The target is the hydrogenase maturation factor HypA: MHELAITRNILDIALNEAEKHGAKRITAIHLKVGALTSVVPECVEFYLEVLAKGTIAEGVRLETTIVPLTAHCHKCDLTFPVEDNCFLCPRCGGAASVVSGRELYIESLEVE

The starting design is an 85-residue minibinder: GAKRIIPIFYFFLEGAVVFPNGHIYPDPKAKLVKNEIIEEDEDRKVLLIDIEYESGRRERIRLRLRKVEINGEYYLKPETVEILN

A model of the two together, with the target as the first chain:
């Protein structure tokens, strides 16, 4: 997991989208971070501060929401939260597939 | 200047970036060996994605995207990311 590279991508996307919408400043970035991504929001925030200097995103706030780790048992058609790294279906004891927690996405920008 | 919220929905996988229109671009050290629409209706789009890494490891993903309309424009928001071993 490479927070510097991820942060550059986030900022490049944010700047490009803000420009397309005629924005003069980006005041916040709303980021959804999956629990299974190993991305540390504080590291993203640090790199964002450094990389945004001299751009319309200078001084931007990073608003982070953690997407919880969940799995789905296809046998039981049951989606459940994964606790203590246990991927076994609570109903049948069978193995389940991760269905959330791997996401990393920019949800929205606040602009002026 | 008036405050505005711009929805954008760029989605990062380990070896690729998913754009709001559903296009997938692999990282330079990865290869997109499958990108198939397996279901699509007015509310959602489901993709089956195979990413192959330099090590030869493959990751198989069922990506469910929800169609969201905001101010007359359509976006694909991630709904689930299912790892298929």
């Amino acid at each position: 997991m490479h927070e510097l590279a991820i942060t550059r991508n986030i900022l490049d996307i944010a700047l490009n989208e803000a420009e397309k919408h005629g924005a003069k400043r980006i005041t916040a970035i709303h980021l959804k971070v999956g629990a299974l991504t190993s991305v540390v929001p504080e590291c993203v925030e640090f790199y964002l501060e450094v990389l945004a200097k001299g751009t319309i995103a200078e001084g931007v706030r990073l608003e982070t929401t953690i997407v919880p780790l969940t799995a789905h048992c296809h046998k039981c058609d049951l989606t459940f939260p994964v606790e203590d790294n246990c991927f076994l279906c609570p109903r049948c004891g069978g193995a389940a597939s991760v269905v959330s927690g791997r996401e990393l996405y920019i949800e929205s920008l606040e602009v002026e | 200047g008036a405050k505005r919220i711009i929805p954008i929905f760029y989605f990062f996988l380990e070896g690729a970036v998913v754009f709001p229109n559903g296009h997938i671009y692999p990282d330079p050290k990865a290869k997109l060996v499958k990108n198939e629409i397996i279901e699509e209706d007015e509310d959602r789009k489901v993709l089956l994605i195979d990413i192959e890494y330099e090590s030869g490891r493959r990751e198989r993903i069922r990506l469910r995207l929800r169609k969201v309309e905001i101010n007359g424009e359509y976006y694909l928001k991630p709904e689930t990311v299912e790892i298929l071993n």

The site on HypA combines a strand running from Leu104 to Glu112 with a helical surface bearing Asn9, Ile10, Ile13, Glu17 and His21. Binder residues 4 to 12 pair with that strand through backbone hydrogen bonds and lay side chains against both surfaces. The binder's last strand starts out near target Val99 and the loop residues Arg102 and Glu103. All structures and changes in binding described here come from computation, not experiment.

How does the starting design respond to Lys3Arg + Glu79Arg + Thr80Lys?

Result: It is predicted to bind far worse. Originally, binder Lys3 grazes target Val111, Glu79 has no lasting partner, and Thr80 rests against target Val99. The mutant cannot be placed reliably on HypA. Extra positive charge on the last strand may be unwelcome near target Arg102, but the three effects cannot be separated.

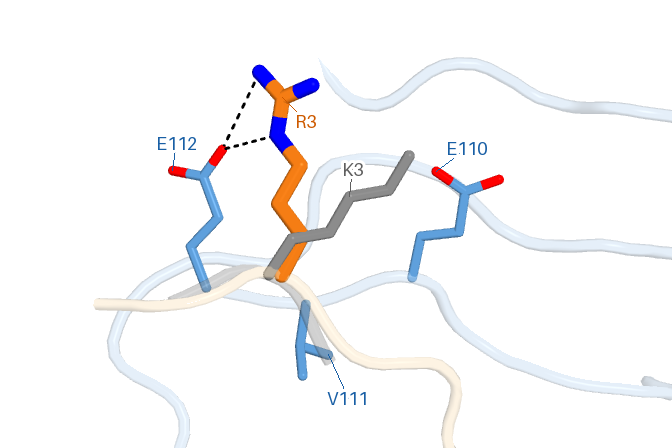
Lys3Arg beside target Glu110, Val111 and Glu112, with the old side chain gray, the new one orange and target residues blue. In every panel, a dashed line is a polar contact in that particular model; only those that persist from model to model count as bonds in the text.

What does Arg4His + Phe11Asp + Lys77Arg do to the starting design?

Result: A large predicted loss follows. Binder Arg4, in the first strand, hydrogen-bonds to the backbone of target His21, while Phe11 and, more faintly, Lys77 touch target Tyr105. The new complex is too uncertain to read. Histidine may lack arginine's reach, and aspartate may be a poor partner for an aromatic ring.

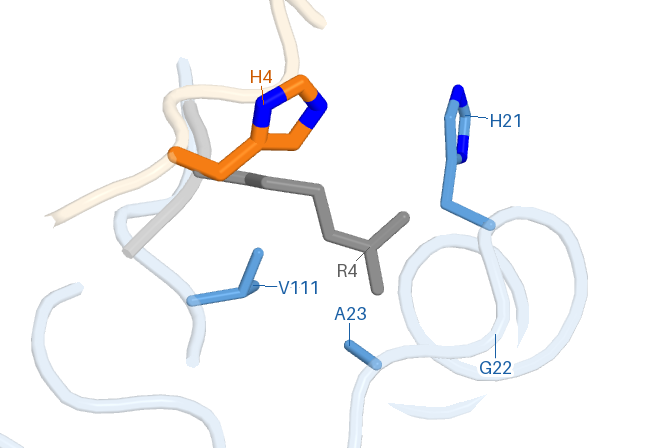
Arg4His near target His21, Gly22, Ala23 and Val111.

What happens with Ile5Thr + Phe11Gln + Val17Ile?

Result: The combination is predicted to boost binding greatly, and it is carried forward as the best design so far. In the binder's second strand, Gln11 keeps phenylalanine's contact with target Tyr105, and its amide adds a hydrogen bond to the backbone of target Leu104. In the third strand, Ile17 reaches target Asn9, where the shorter valine had no stable contact. Position 5 stays peripheral.

Meanwhile, binder Val81 gains contact with target Arg102 but loses its backbone bond to Val99, and binder Glu82 lets go of target His74 and Val99. The new contacts plausibly outweigh these losses, though no single mutation can take the credit.

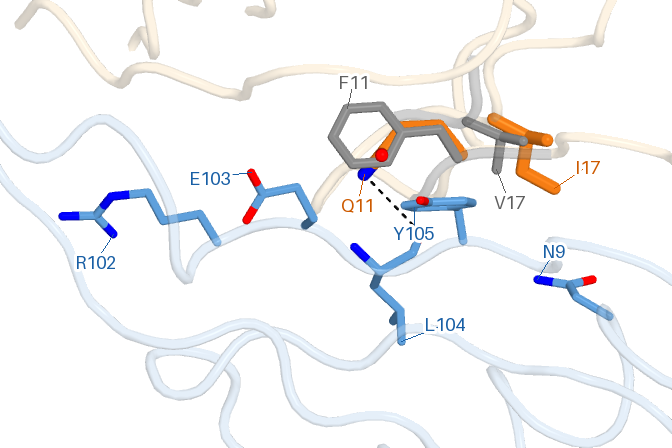
Phe11Gln and Val17Ile with target Asn9, Leu104 and Tyr105.

How does Ile6Lys + Pro7Ser + Ile83Gln compare with the best design so far?

Result: It ranks far worse, and its placement on HypA is unresolved. Binder Ile6 normally nestles against target His21 and Val111, Pro7 skims target Glu107 and Ser108, and Ile83 leans on target Arg102. Putting a charge in place of Ile6's nonpolar packing is one possible cause, and losing proline's rigidity is another.

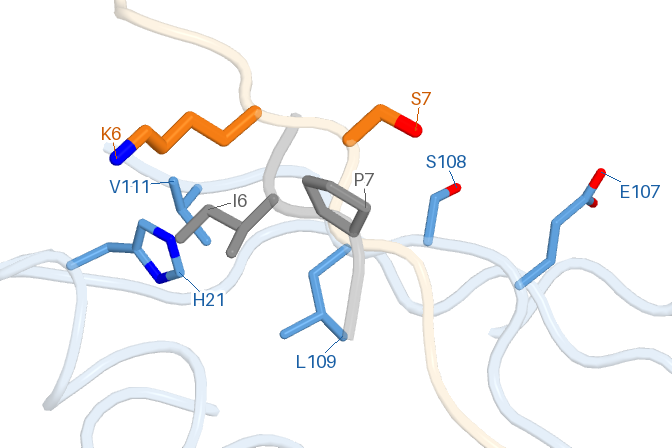
Ile6Lys and Pro7Ser with target His21, Glu107, Ser108, Leu109 and Val111.

What is the effect of Ala16Met, in the binder's third strand?

Result: This mutation is predicted to diminish binding sharply. Neither alanine nor the bulkier methionine makes a consistent contact with HypA, so the contacts do not explain the outcome.

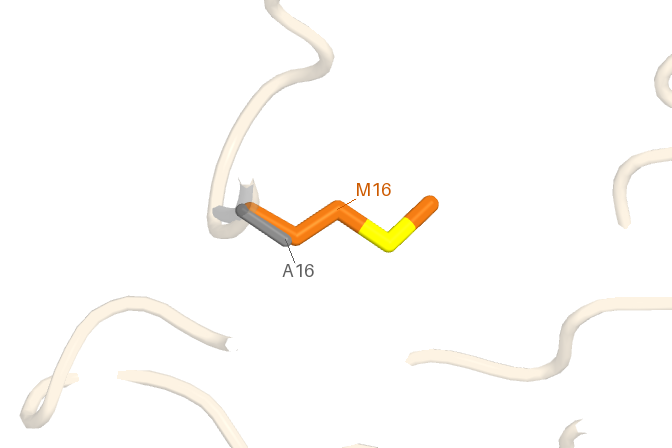
Ala16Met, with no target residue close enough to draw.

How does Glu82Gln, in the binder's last strand, fare?

Result: The design is predicted to bind much worse. Glutamate brushes target Ser97 and Val98, whereas glutamine brushes only Val98. The mutation removes a negative charge while preserving size, but such faint contacts do little to account for the loss.

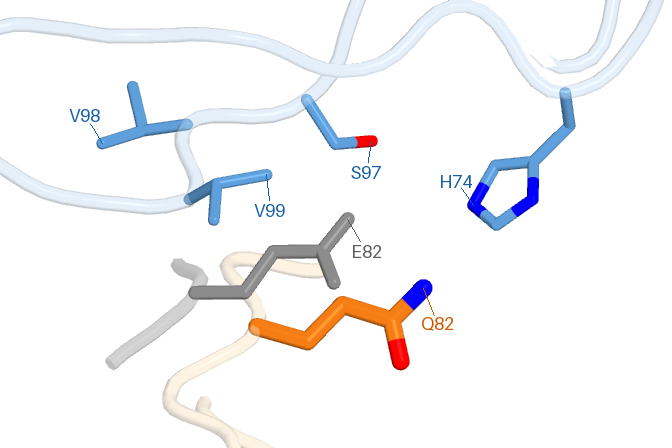
Glu82Gln near target His74, Ser97, Val98 and Val99.

What follows from Phe12Asn, in the binder's second strand?

Result: The predicted loss is large. The phenylalanine ring sits among target Ile10, Ile13, Leu104 and Ile106, and its backbone pairs with Leu104. With asparagine, no dependable arrangement of the complex emerges. A small polar side chain probably cannot cover this hydrophobic patch between helix and strand.

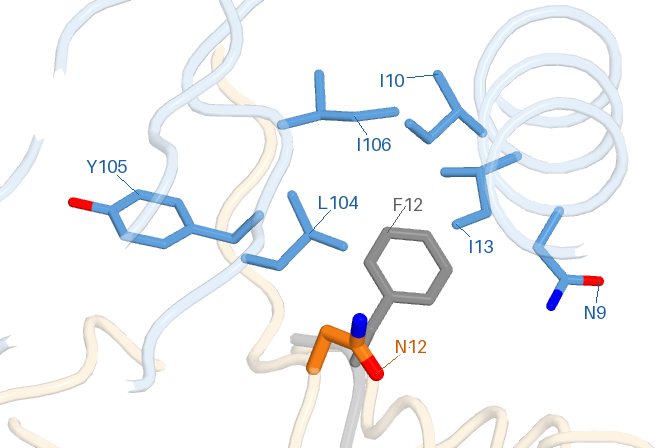
Phe12Asn among target Ile10, Ile13, Leu104 and Ile106.

What does the charge reversal Arg4Glu do?

Result: It ranks far worse, leaving the binder's position in doubt. Arg4 lies against target Val111 and donates a hydrogen bond to the backbone of target His21. Glutamate is shorter and cannot donate that bond, which may loosen this end of the paired strands.

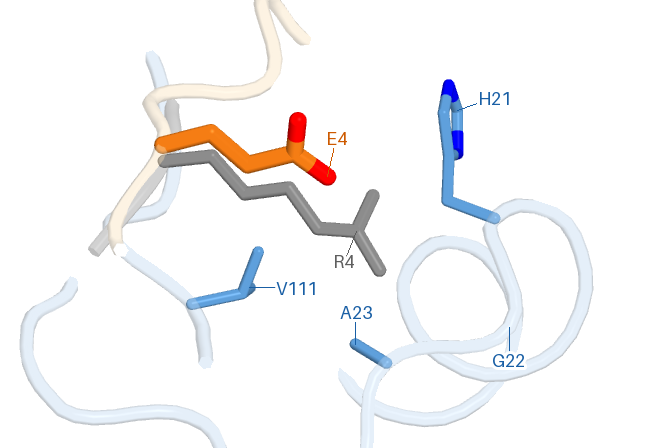
Arg4Glu beside target His21, Gly22, Ala23 and Val111.

How does the binder take Ile8Val, in the loop between its first two strands?

Result: Predicted binding is essentially unchanged, and Ile8 is retained. Valine preserves the contacts with target Glu17, Ile106 and Leu109 and the backbone bond to Glu107, and it also meets Ser108. Both side chains are branched and nonpolar, which seems sufficient here.

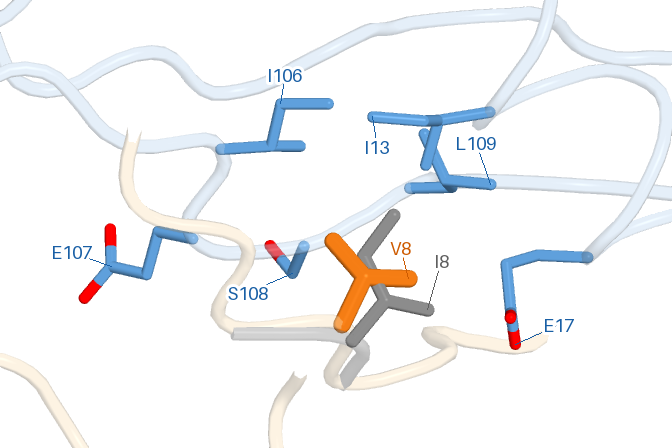
Ile8Val with target Glu17 and Ile106 through Leu109.

What comes of Tyr10Arg + Gln11Met + Thr80Tyr?

Result: Binding is predicted to diminish greatly. Beforehand, binder Tyr10 covers target Ile13 and hydrogen-bonds to Glu17, Gln11 bonds to the target's Leu104 backbone, and Thr80 meets target Val99. The mutant yields no trustworthy complex. Arginine could pair with Glu17 but lacks the ring, methionine lacks the amide, and tyrosine adds bulk at position 80. Any of these might contribute.

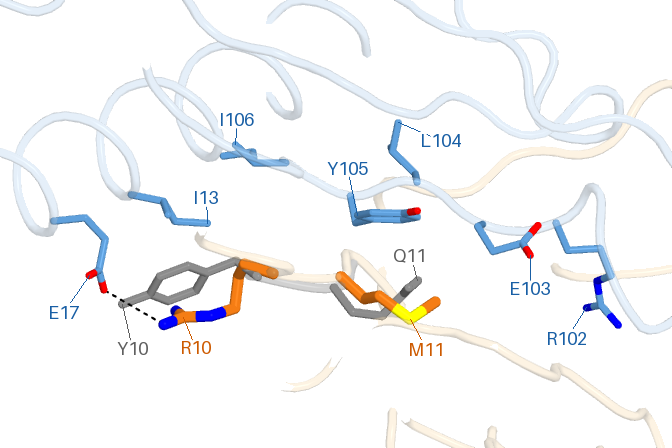
Tyr10Arg and Gln11Met with target Ile13, Glu17, Leu104 and Tyr105.

What about Ala2Glu, in the loop at the binder's N-terminus?

Result: There is a predicted gain, and Glu2 joins the best design so far. Like alanine, glutamate only grazes target Val111 and Glu112. No new hydrogen bond or salt bridge appears, so the contacts leave the gain unexplained.

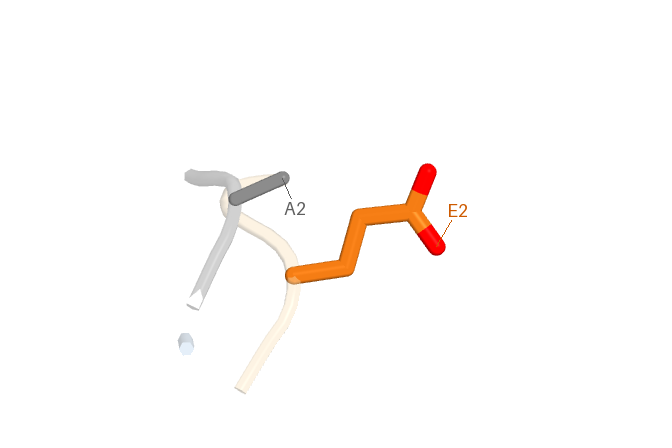
Ala2Glu, with no target residue near enough to be shown.

How does this updated design respond to Thr80Ser?

Result: It is predicted to bind far worse. Both residues lie at the fringe of target Val99 and Glu103, but with serine the binder shifts and its Ile17 loses contact with target Asn9. Threonine's branched side chain favors strand geometry, so it may help indirectly. The lysine and tyrosine tried here in combinations also lack that branching next to the backbone.

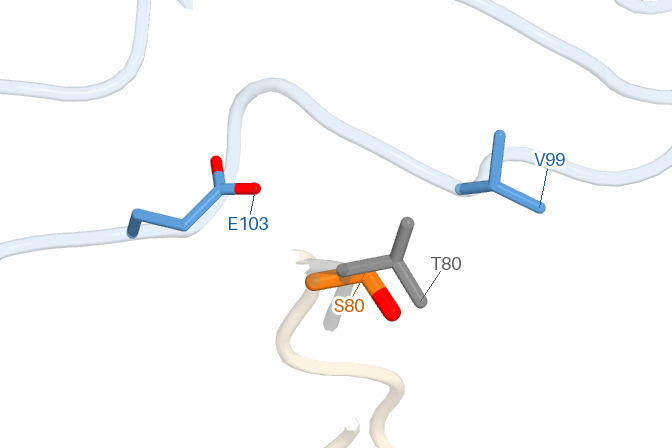
Thr80Ser near target Val99 and Glu103.

What does Glu82Gln do now that the binder carries Glu2?

Result: Again the predicted loss is large. This time neither side chain holds a contact with HypA. The repeated outcome suggests that the negative charge matters, although no direct interaction shows why.

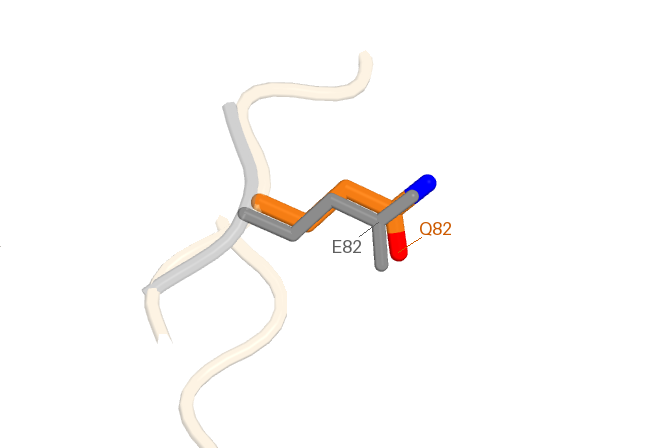
Glu82Gln, with the old binder laid onto the new pose and no target residue close enough to draw.

Where does Phe12Val + Glu79Gln + Ile83Phe rank?

Result: It ranks far worse. Binder Val12 keeps the backbone bond and contacts with target Ile10, Leu104 and Ile106, and adds Tyr105, but no longer reaches Ile13. Binder Gln11 trades its Tyr105 contact for the Leu104 backbone bond, which the best design so far no longer shows. Position 79 remains marginal, and Phe83 loses isoleucine's faint touch on target Arg102. Together with Phe12Asn, this suggests that position 12 needs bulk, though the accompanying mutations may share the blame.

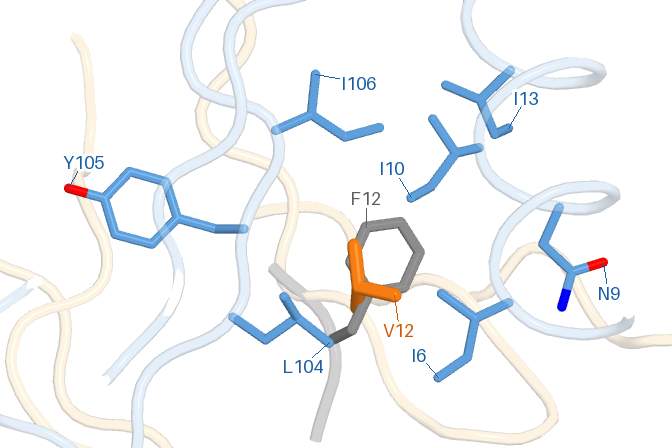
Phe12Val among target Ile10, Ile13, Leu104, Tyr105 and Ile106.

What is the outcome of Arg4Val?

Result: The mutation is predicted to diminish binding steeply. Valine maintains the backbone pairing with target Val111, but arginine's hydrogen bond to the His21 backbone disappears, as does its packing against His21 and Val111. Strand pairing alone seems insufficient. A need for a long hydrogen-bond donor would fit the histidine, glutamate and valine designs alike.

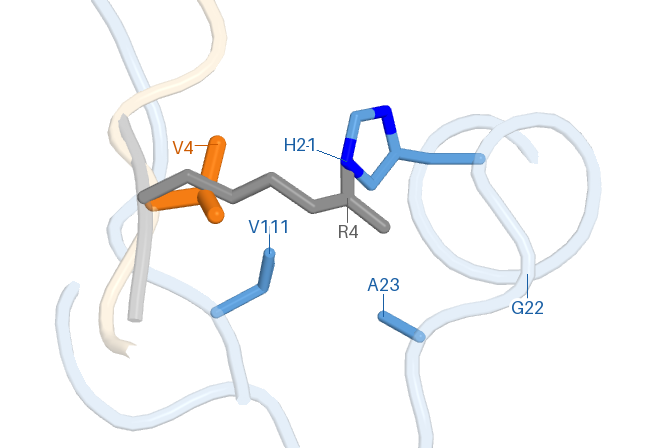
Arg4Val next to target His21, Gly22, Ala23 and Val111.

How does Phe9Leu + Tyr10Phe + Ile83Ser perform?

Result: It is predicted to bind much worse, with no reliable placement on HypA. Before the change, binder Phe9 lies against target Glu107, Tyr10 hydrogen-bonds to target Glu17, and Ile83 skims target Arg102. Phenylalanine at position 10 keeps the ring but lacks the hydroxyl for that bond. This is a plausible cause, but Tyr10 is never changed alone.

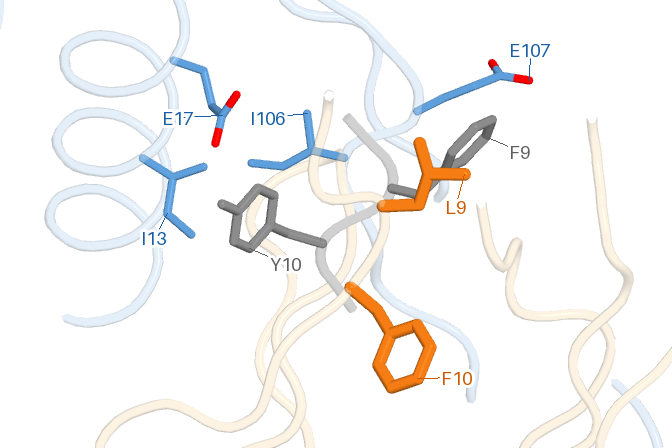
Tyr10Phe and Phe9Leu, laid onto the earlier design's pose, with target Ile13, Glu17, Ile106 and Glu107.

The best design overall carries Ala2Glu + Ile5Thr + Phe11Gln + Val17Ile. It is predicted to bind far better than the start, and its interface is modelled with confidence.

Its sequence is: GEKRTIPIFYQFLEGAIVFPNGHIYPDPKAKLVKNEIIEEDEDRKVLLIDIEYESGRRERIRLRLRKVEINGEYYLKPETVEILN

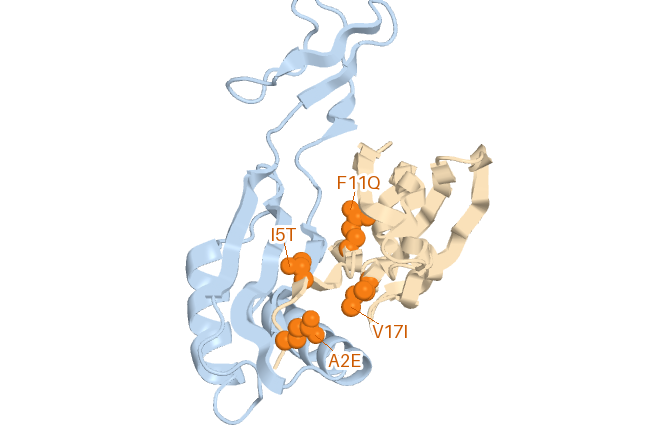
The final complex, with HypA pale blue, the binder pale orange and the side chains that differ from the start as orange spheres.

Against HypA, the predictions favor a binder that pairs its backbone with the target strand from Leu104 to Val111 while covering the neighboring helical surface. Binder position 12 appears to need a large hydrophobic side chain such as phenylalanine, reaching target Ile13 as well as Ile10, Leu104 and Ile106. At the other end, position 4 favors arginine, which bonds to the target's His21 backbone. Between them, position 8 accepts isoleucine or valine. Ile6, Phe9 and Tyr10 also carry the interface, though the evidence for keeping them comes from combined mutations.

The favored design sets Gln11 and Pro78 against target Tyr105 and Ile17 against target Asn9, with Thr5, Gln11 and Ile17 supported only as a group. The predictions argue against shrinking Phe12, replacing Arg4 with a shorter side chain, or assuming that residues with little target contact are free to change. Glu2, Ala16, Thr80 and Glu82 hardly engage HypA in the final model, yet each is preferred to the alternatives tried.